Substitutions in an antibody Fv against a DUF3606 protein

A tryptophan, its broad indole ring projecting from a helix, marks the site on this target, a bacterial DUF3606 domain-containing protein. The binder is an antibody Fv. All structures and binding effects here are computed estimates that still need experimental confirmation.

Target: MSQQHEDVSDIVDRLDRWAVARLWAANNDTVEIARIMRRTEAEIYGILARVRDDRRAARRQGGARG

Starting design: VH: EVQLVQSGAEVKKPGSSVKVSCKASGGTFSRAFISWVRQAPGQGLEWMGAIYVPAQLTNYAQKFQGRVTITADESTSTAYMELSSLRSEDTAVYYCARLERKNYALHYWGQGTLVTVSS VL: NFMLTQPHSVSESPGKTVTISCTRSSGSIERGNLQWYQQRPGSAPTTVIYEDTKRPSGVPDRFSGSIDSSSNSASLTISGLKTEDEADYYCQSLDDDNTHVIFGGGTKLTVL

Folding the sequences together gives this model.
Amino acid sequence: MSQQHEDVSDIVDRLDRWAVARLWAANNDTVEIARIMRRTEAEIYGILARVRDDRRAARRQGGARG
Amino acid sequence: EVQLVQSGAEVKKPGSSVKVSCKASGGTFSRAFISWVRQAPGQGLEWMGAIYVPAQLTNYAQKFQGRVTITADESTSTAYMELSSLRSEDTAVYYCARLERKNYALHYWGQGTLVTVSS
Amino acid sequence: NFMLTQPHSVSESPGKTVTISCTRSSGSIERGNLQWYQQRPGSAPTTVIYEDTKRPSGVPDRFSGSIDSSSNSASLTISGLKTEDEADYYCQSLDDDNTHVIFGGGTKLTVL
């Protein structure tokens, strides 16, 4: 099984969302977040989408879009 | 196999500080989330704080804010917890616990470090 | 923050089934990612349930986790109880912002 299909638990995913949300709020773009977290930019976009889904108000913030 | 090995037991005087180390082997330390949890004699588990290693992002329980500092050194795969202004009620076993993505994201626990604070 | 409340102790005979509850004081139990830890005397805790219901590799299937929204609680159920199951058990979740780790008070399981 490749690393791209690795099973990621919900607790790990919630912690990834927390880390990405904090880095995003500190004005890091998705390229920088990917480098810092040692993830692909595609993974970071996916995590940001879940952060926005977790927050109903995220659709109203009018913030940066990756 | 992920293993966490902590520094040895310490006896400290009130008002001093203690720094406990937690050396990781196995797994990927550079992407780790390390929590520190203590347990006073006969008591339950108490979360102190955590560090997300990639960005050195820390988060502390409010009870310990201002007294605890958690750090990580990627070059040695070692996390540290320093607790200052020690009191007798800080006598406890201090554990580090690690989350590893590749192994069902389970917390792995160190063996614990007894810190005794006495006058 | 909320509290996770567990009974102080439970006891049951070998071969029987025991359930340990973990009740969340405010907010919904469904928002938490619930872990259960076993701690034998003199040892570090080990994970027996994660993500509400999942077992790590090596944990027997007689350990199961569940969520009950009506009572706002989680439960650890141990069937076919064995003497080696005698331990302290803790539930744990993250707060709603995923910034704080919250432990239950712990439950001493005695196997009589």

Binder residues carry H: or L: for the heavy or light chain and are numbered sequentially along each chain; unprefixed residues belong to the target. Each trial makes one substitution in the parent, the best design so far.

Can H:F33L be regarded as beneficial for engaging the target? No, it is predicted to be detrimental. In CDR-H1, H:F33 rests against L15 and W18, whereas the leucine variant cannot be placed reliably. A smaller side chain may cover this hydrophobic pair less well, and phenylalanine stays.

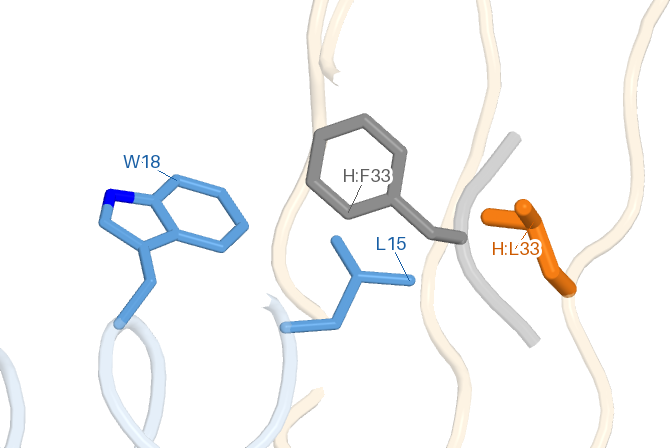
H:F33L beside target L15 and W18, with the old side chain gray, the new one orange and target residues blue. Here and below, any dashes link polar atoms that lie close in one sampled model; the text follows the consensus of the predictions, so the two can differ.

Does H:A55I impair binding? Yes, predicted binding is impaired. H:A55 in CDR-H2 only grazes L23 and I36, and the variant yields no dependable structure. The gap may be too tight for a branched side chain, and alanine is kept.

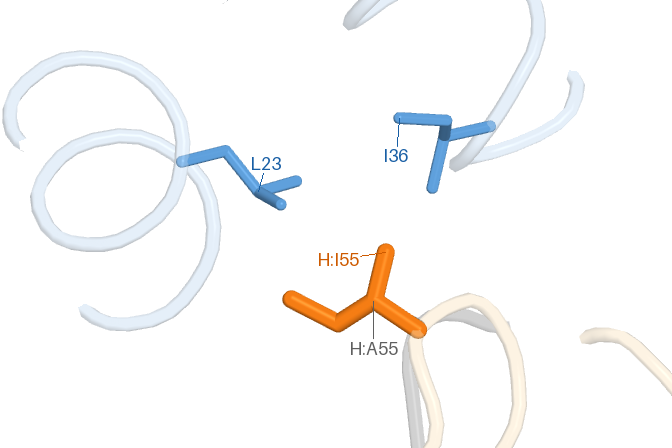
H:A55I laid onto the parent's pose, with target L23 and I36.

Does the H:R101Y variant represent an improvement? No; computed binding is neither better nor worse. In CDR-H3, H:R101 touches V12 and forms a salt bridge with D16, but lies near the positive R39. Tyrosine keeps the V12 contact, while H:Y104 reaches V8. Losing both an attraction and a repulsion may even out. The parent stands.

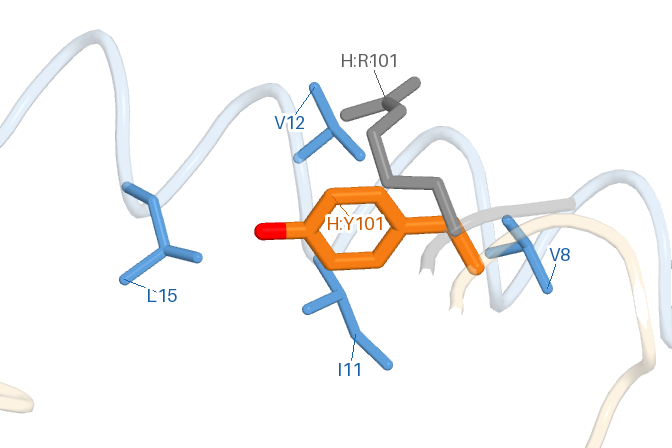
H:R101Y with the parent laid onto the new pose, showing target V8, I11, V12 and L15.

Can H:A105G be considered beneficial? No, it is predicted to be inconsequential and is set aside. This CDR-H3 alanine brushes I11, and glycine brushes S9 and I11. Elsewhere, H:L99 gains contact with L15 and L:N33 loses its packing against D10. The methyl group seems to contribute little.

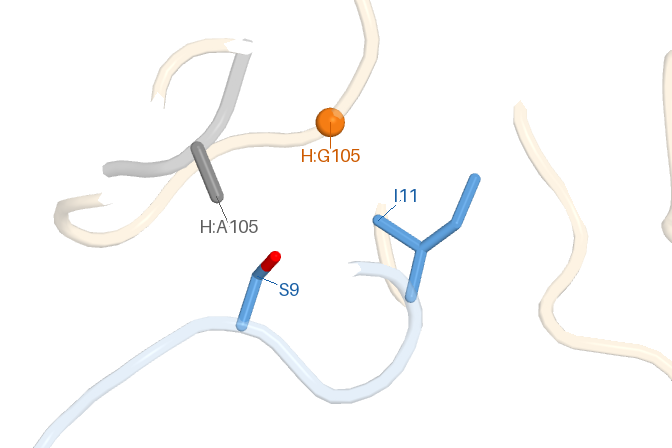
H:A105G with the parent laid onto the new pose, showing target S9 and I11.

Does H:Y52I impair binding? Yes, modelled binding suffers, so tyrosine remains. H:Y52 in CDR-H2 lies against A19 and M37. Isoleucine may lack the reach to span both, though the variant's placement is too uncertain to confirm this.

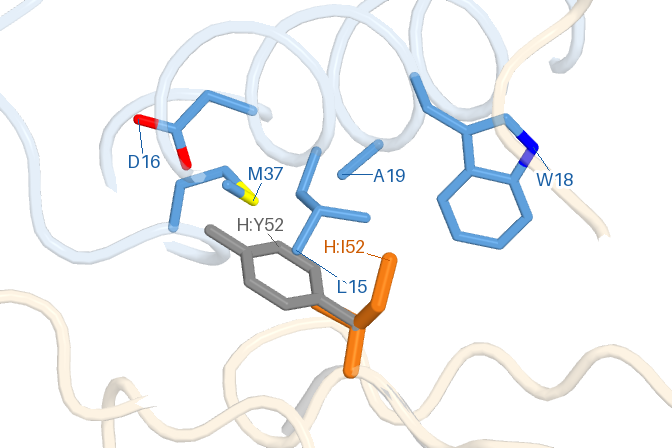
H:Y52I with target L15, D16, W18, A19 and M37.

Is the H:L57F variant an improvement? No, it is a predicted regression. In CDR-H2, H:L57 nestles among W18, A19, R22 and L23 on one face of a helix. No trustworthy pose emerges with phenylalanine, whose rigid ring perhaps fits this hollow poorly. Leucine is retained.

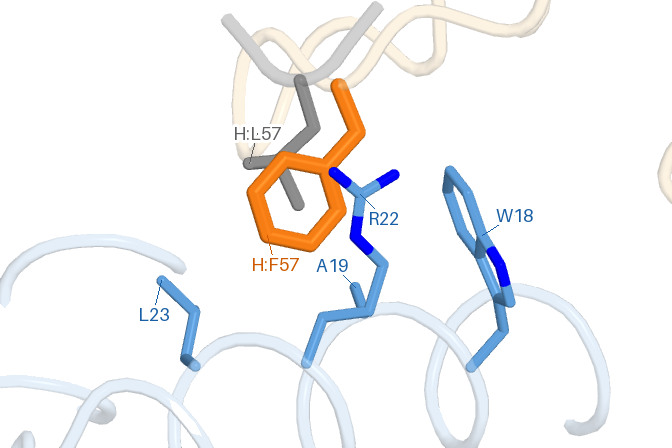
H:L57F with target W18, A19, R22 and L23.

Can L:Q35M be regarded as beneficial? No, its computed effect is negligible, and the parent is unchanged. L:Q35 in CDR-L1 scarcely reaches I11. The methionine variant has no reliable placement, so contacts cannot explain the result.

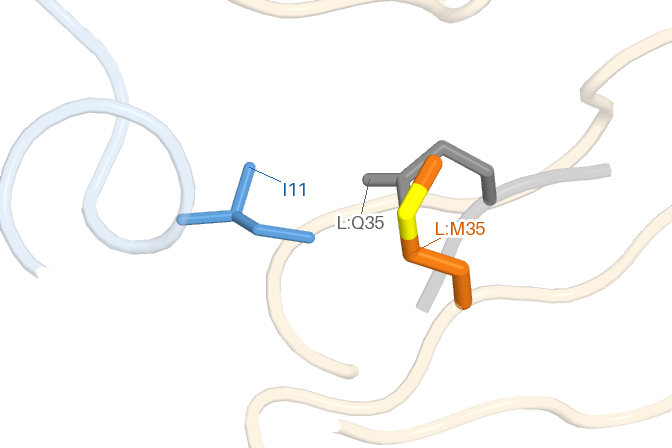
L:Q35M with target I11.

Does L:N98E impair binding? Yes, binding is expected to weaken. L:N98 in CDR-L3 sits against R14. Glutamate might seem a natural partner for that arginine, but the variant's structure is uncertain and the cause of the loss unclear. Asparagine stays.

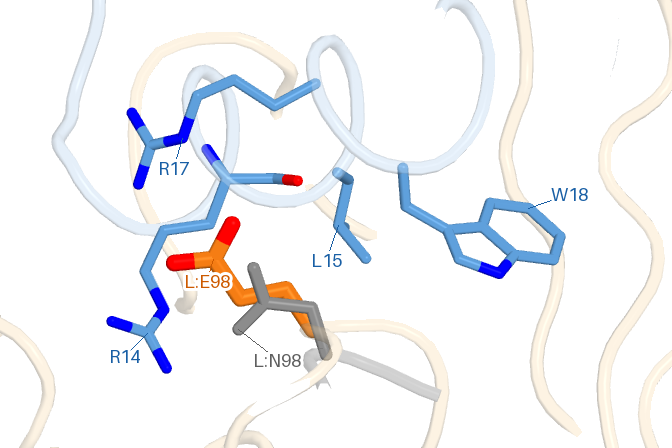
L:N98E laid onto the parent's pose, with target R14, L15, R17 and W18.

Does the L:T99V variant represent an improvement? Yes, a large predicted improvement, and it becomes the parent. The CDR-L3 threonine only skims W18, whereas valine presses against L15 and W18. Swapping a hydroxyl for a methyl preserves the branched shape and probably suits this nonpolar patch better. The binder also shifts: H:Y52 trades M37 for L15, H:A55 meets M37, and H:Y104 hydrogen-bonds to R14. H:L99 leaves V12, and the salt bridge from H:R101 to D16 opens.

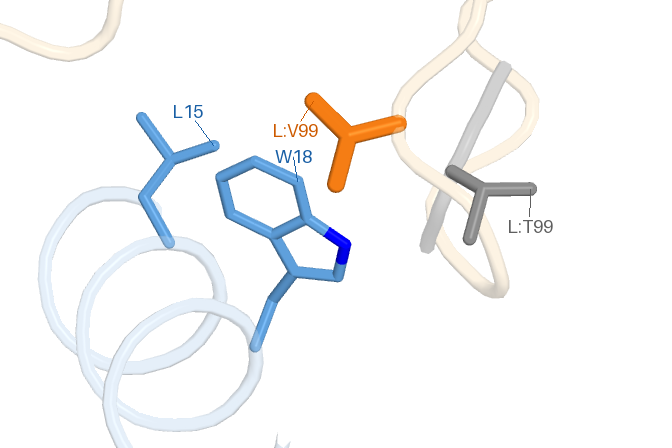
L:T99V with target L15 and W18.

Can H:P54V be considered beneficial? Yes, it is predicted to be beneficial and is carried forward. The CDR-H2 proline hardly touches I36 and M37, while valine settles against M37 and R38. As the pose adjusts, H:R31 hydrogen-bonds to the backbone of both M37 and R38, and H:R101 regains D16. Contacts lapse between H:Y52 and W18, H:A55 and M37, and H:Y104 and R14. Better packing, perhaps with a less constrained loop, may outweigh those losses.

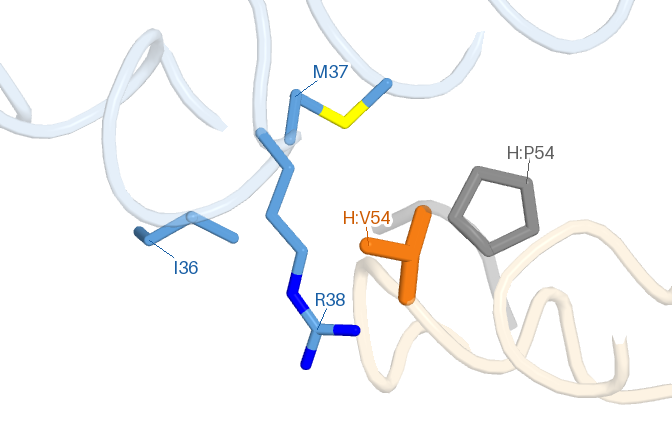
H:P54V with target I36, M37 and R38.

Does H:L57G impair binding? Yes, computed binding is impaired, and leucine stays. Its packing against W18, A19, R22 and L23 dwindles to a faint touch on W18. The binder shifts, taking H:R101 away from R39. Together with the phenylalanine result, this suggests a hollow suited to a medium-sized aliphatic side chain.

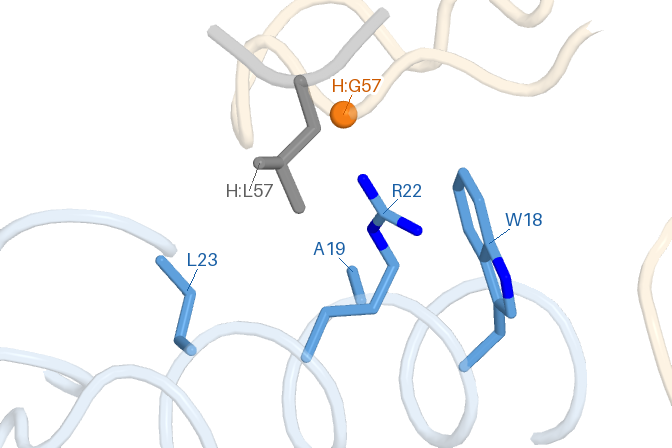
H:L57G with target W18, A19, R22 and L23.

Is the L:S28I variant an improvement? No; predicted binding is about the same, and serine is kept. Neither side chain at this CDR-L1 position makes lasting contact with the target, which probably explains the indifference. H:K102 gains a contact with V8 without evident benefit.

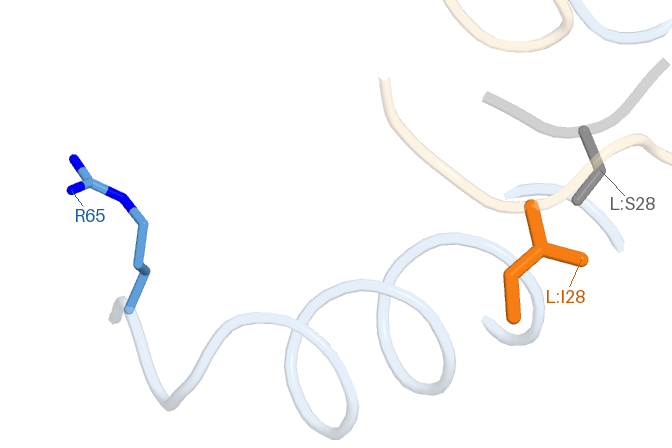
L:S28I with target R65.

Can H:V54R be regarded as beneficial? No, it is predicted to be strongly detrimental. Valine lies against M37 and R38; arginine keeps M37 and hydrogen-bonds to its backbone, but brings a positive charge near R39. In the altered pose, H:R31 moves away from R39 and loses both hydrogen bonds to the target backbone, although H:Y104 regains R14. Bulk and repulsion may both contribute. Valine remains.

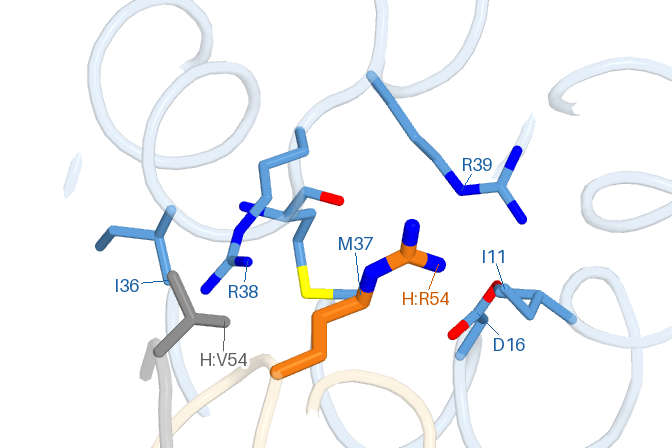
H:V54R with target I11, D16, I36, M37, R38 and R39.

Does H:R101Y impair binding in the current parent? No; modelled binding is left intact, though the substitution is not adopted. Arginine's salt bridge to D16 and its repulsion from R39 both disappear, tyrosine merely brushes R39, and H:Y104 hydrogen-bonds to R14. Again, the gains and losses appear to cancel.

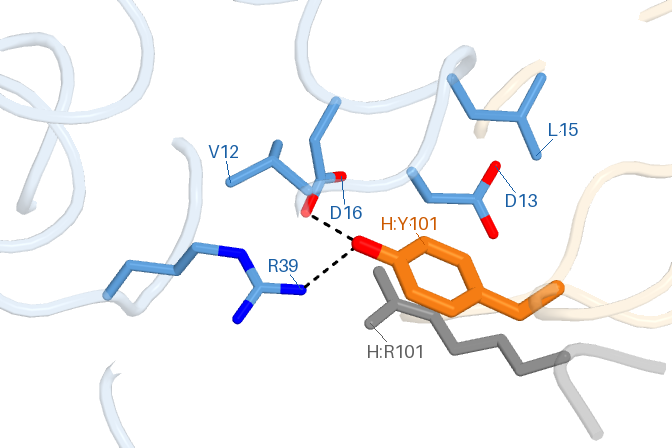
H:R101Y with target V12, D13, L15, D16 and R39.

Does the L:N33M variant represent an improvement? No; expected binding is neither better nor worse, and the parent stands. L:N33 in CDR-L1 contacts D10 and I11 in the starting design, but now only grazes R14. The pose shifts and methionine finds no steady partner, suggesting that the position has become peripheral.

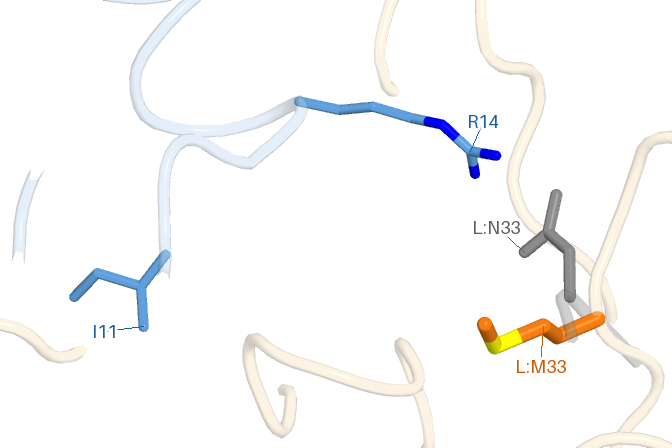
L:N33M with target I11 and R14.

Can H:A55Y be considered beneficial? No, it is predicted to be highly detrimental, and alanine stays. Alanine lightly touches A19, I36 and M37, while tyrosine lies against A19 and M37 and hydrogen-bonds to D16. However, the binder moves, H:R31 loses its bonds to the M37 and R38 backbone, and H:Y52 loses A19. As with isoleucine, the likely problem is bulk: new contacts can cost more than they bring.

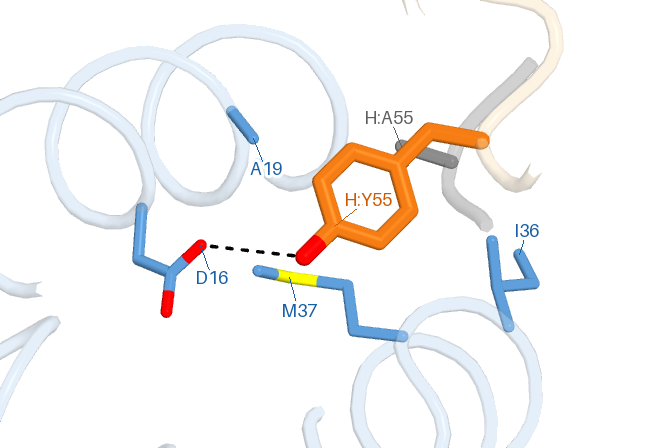
H:A55Y with target D16, A19, I36 and M37.

The best design overall combines L:T99V and H:P54V. It is predicted to bind far better than the starting design, with moderate confidence in the modelled interface.

Final design: VH: EVQLVQSGAEVKKPGSSVKVSCKASGGTFSRAFISWVRQAPGQGLEWMGAIYVVAQLTNYAQKFQGRVTITADESTSTAYMELSSLRSEDTAVYYCARLERKNYALHYWGQGTLVTVSS VL: NFMLTQPHSVSESPGKTVTISCTRSSGSIERGNLQWYQQRPGSAPTTVIYEDTKRPSGVPDRFSGSIDSSSNSASLTISGLKTEDEADYYCQSLDDDNVHVIFGGGTKLTVL

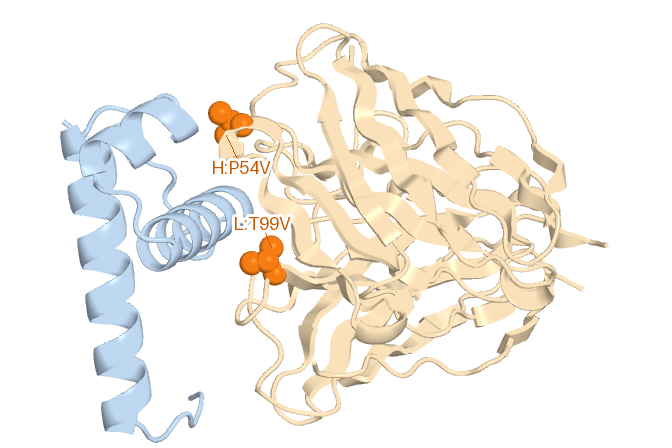
The final complex, with the target pale blue, the binder pale orange and the side chains from L:T99V and H:P54V as orange spheres.

What does this target want from a binder? The predictions favor closely fitted nonpolar side chains around W18: valine at L:99 against the tryptophan, leucine at H:57 reaching across to R22 and L23, and aromatic rings at H:33 and H:52 over L15. Beside M37 and R38, they favor valine at H:54 and a small residue at H:55.

Polar contacts surround this core in the model, including H:R31 with the M37 and R38 backbone, the H:T58 backbone with R22, H:E74 with R38 and L:D96 with R14, although no trial tests these four directly. The salt bridge from H:R101 appears replaceable. The predictions argue against bulk at H:55, arginine at H:54, glutamate at L:98, replacing the rings at H:33 or H:52 with aliphatic side chains, and either emptying or overfilling the hollow at H:57.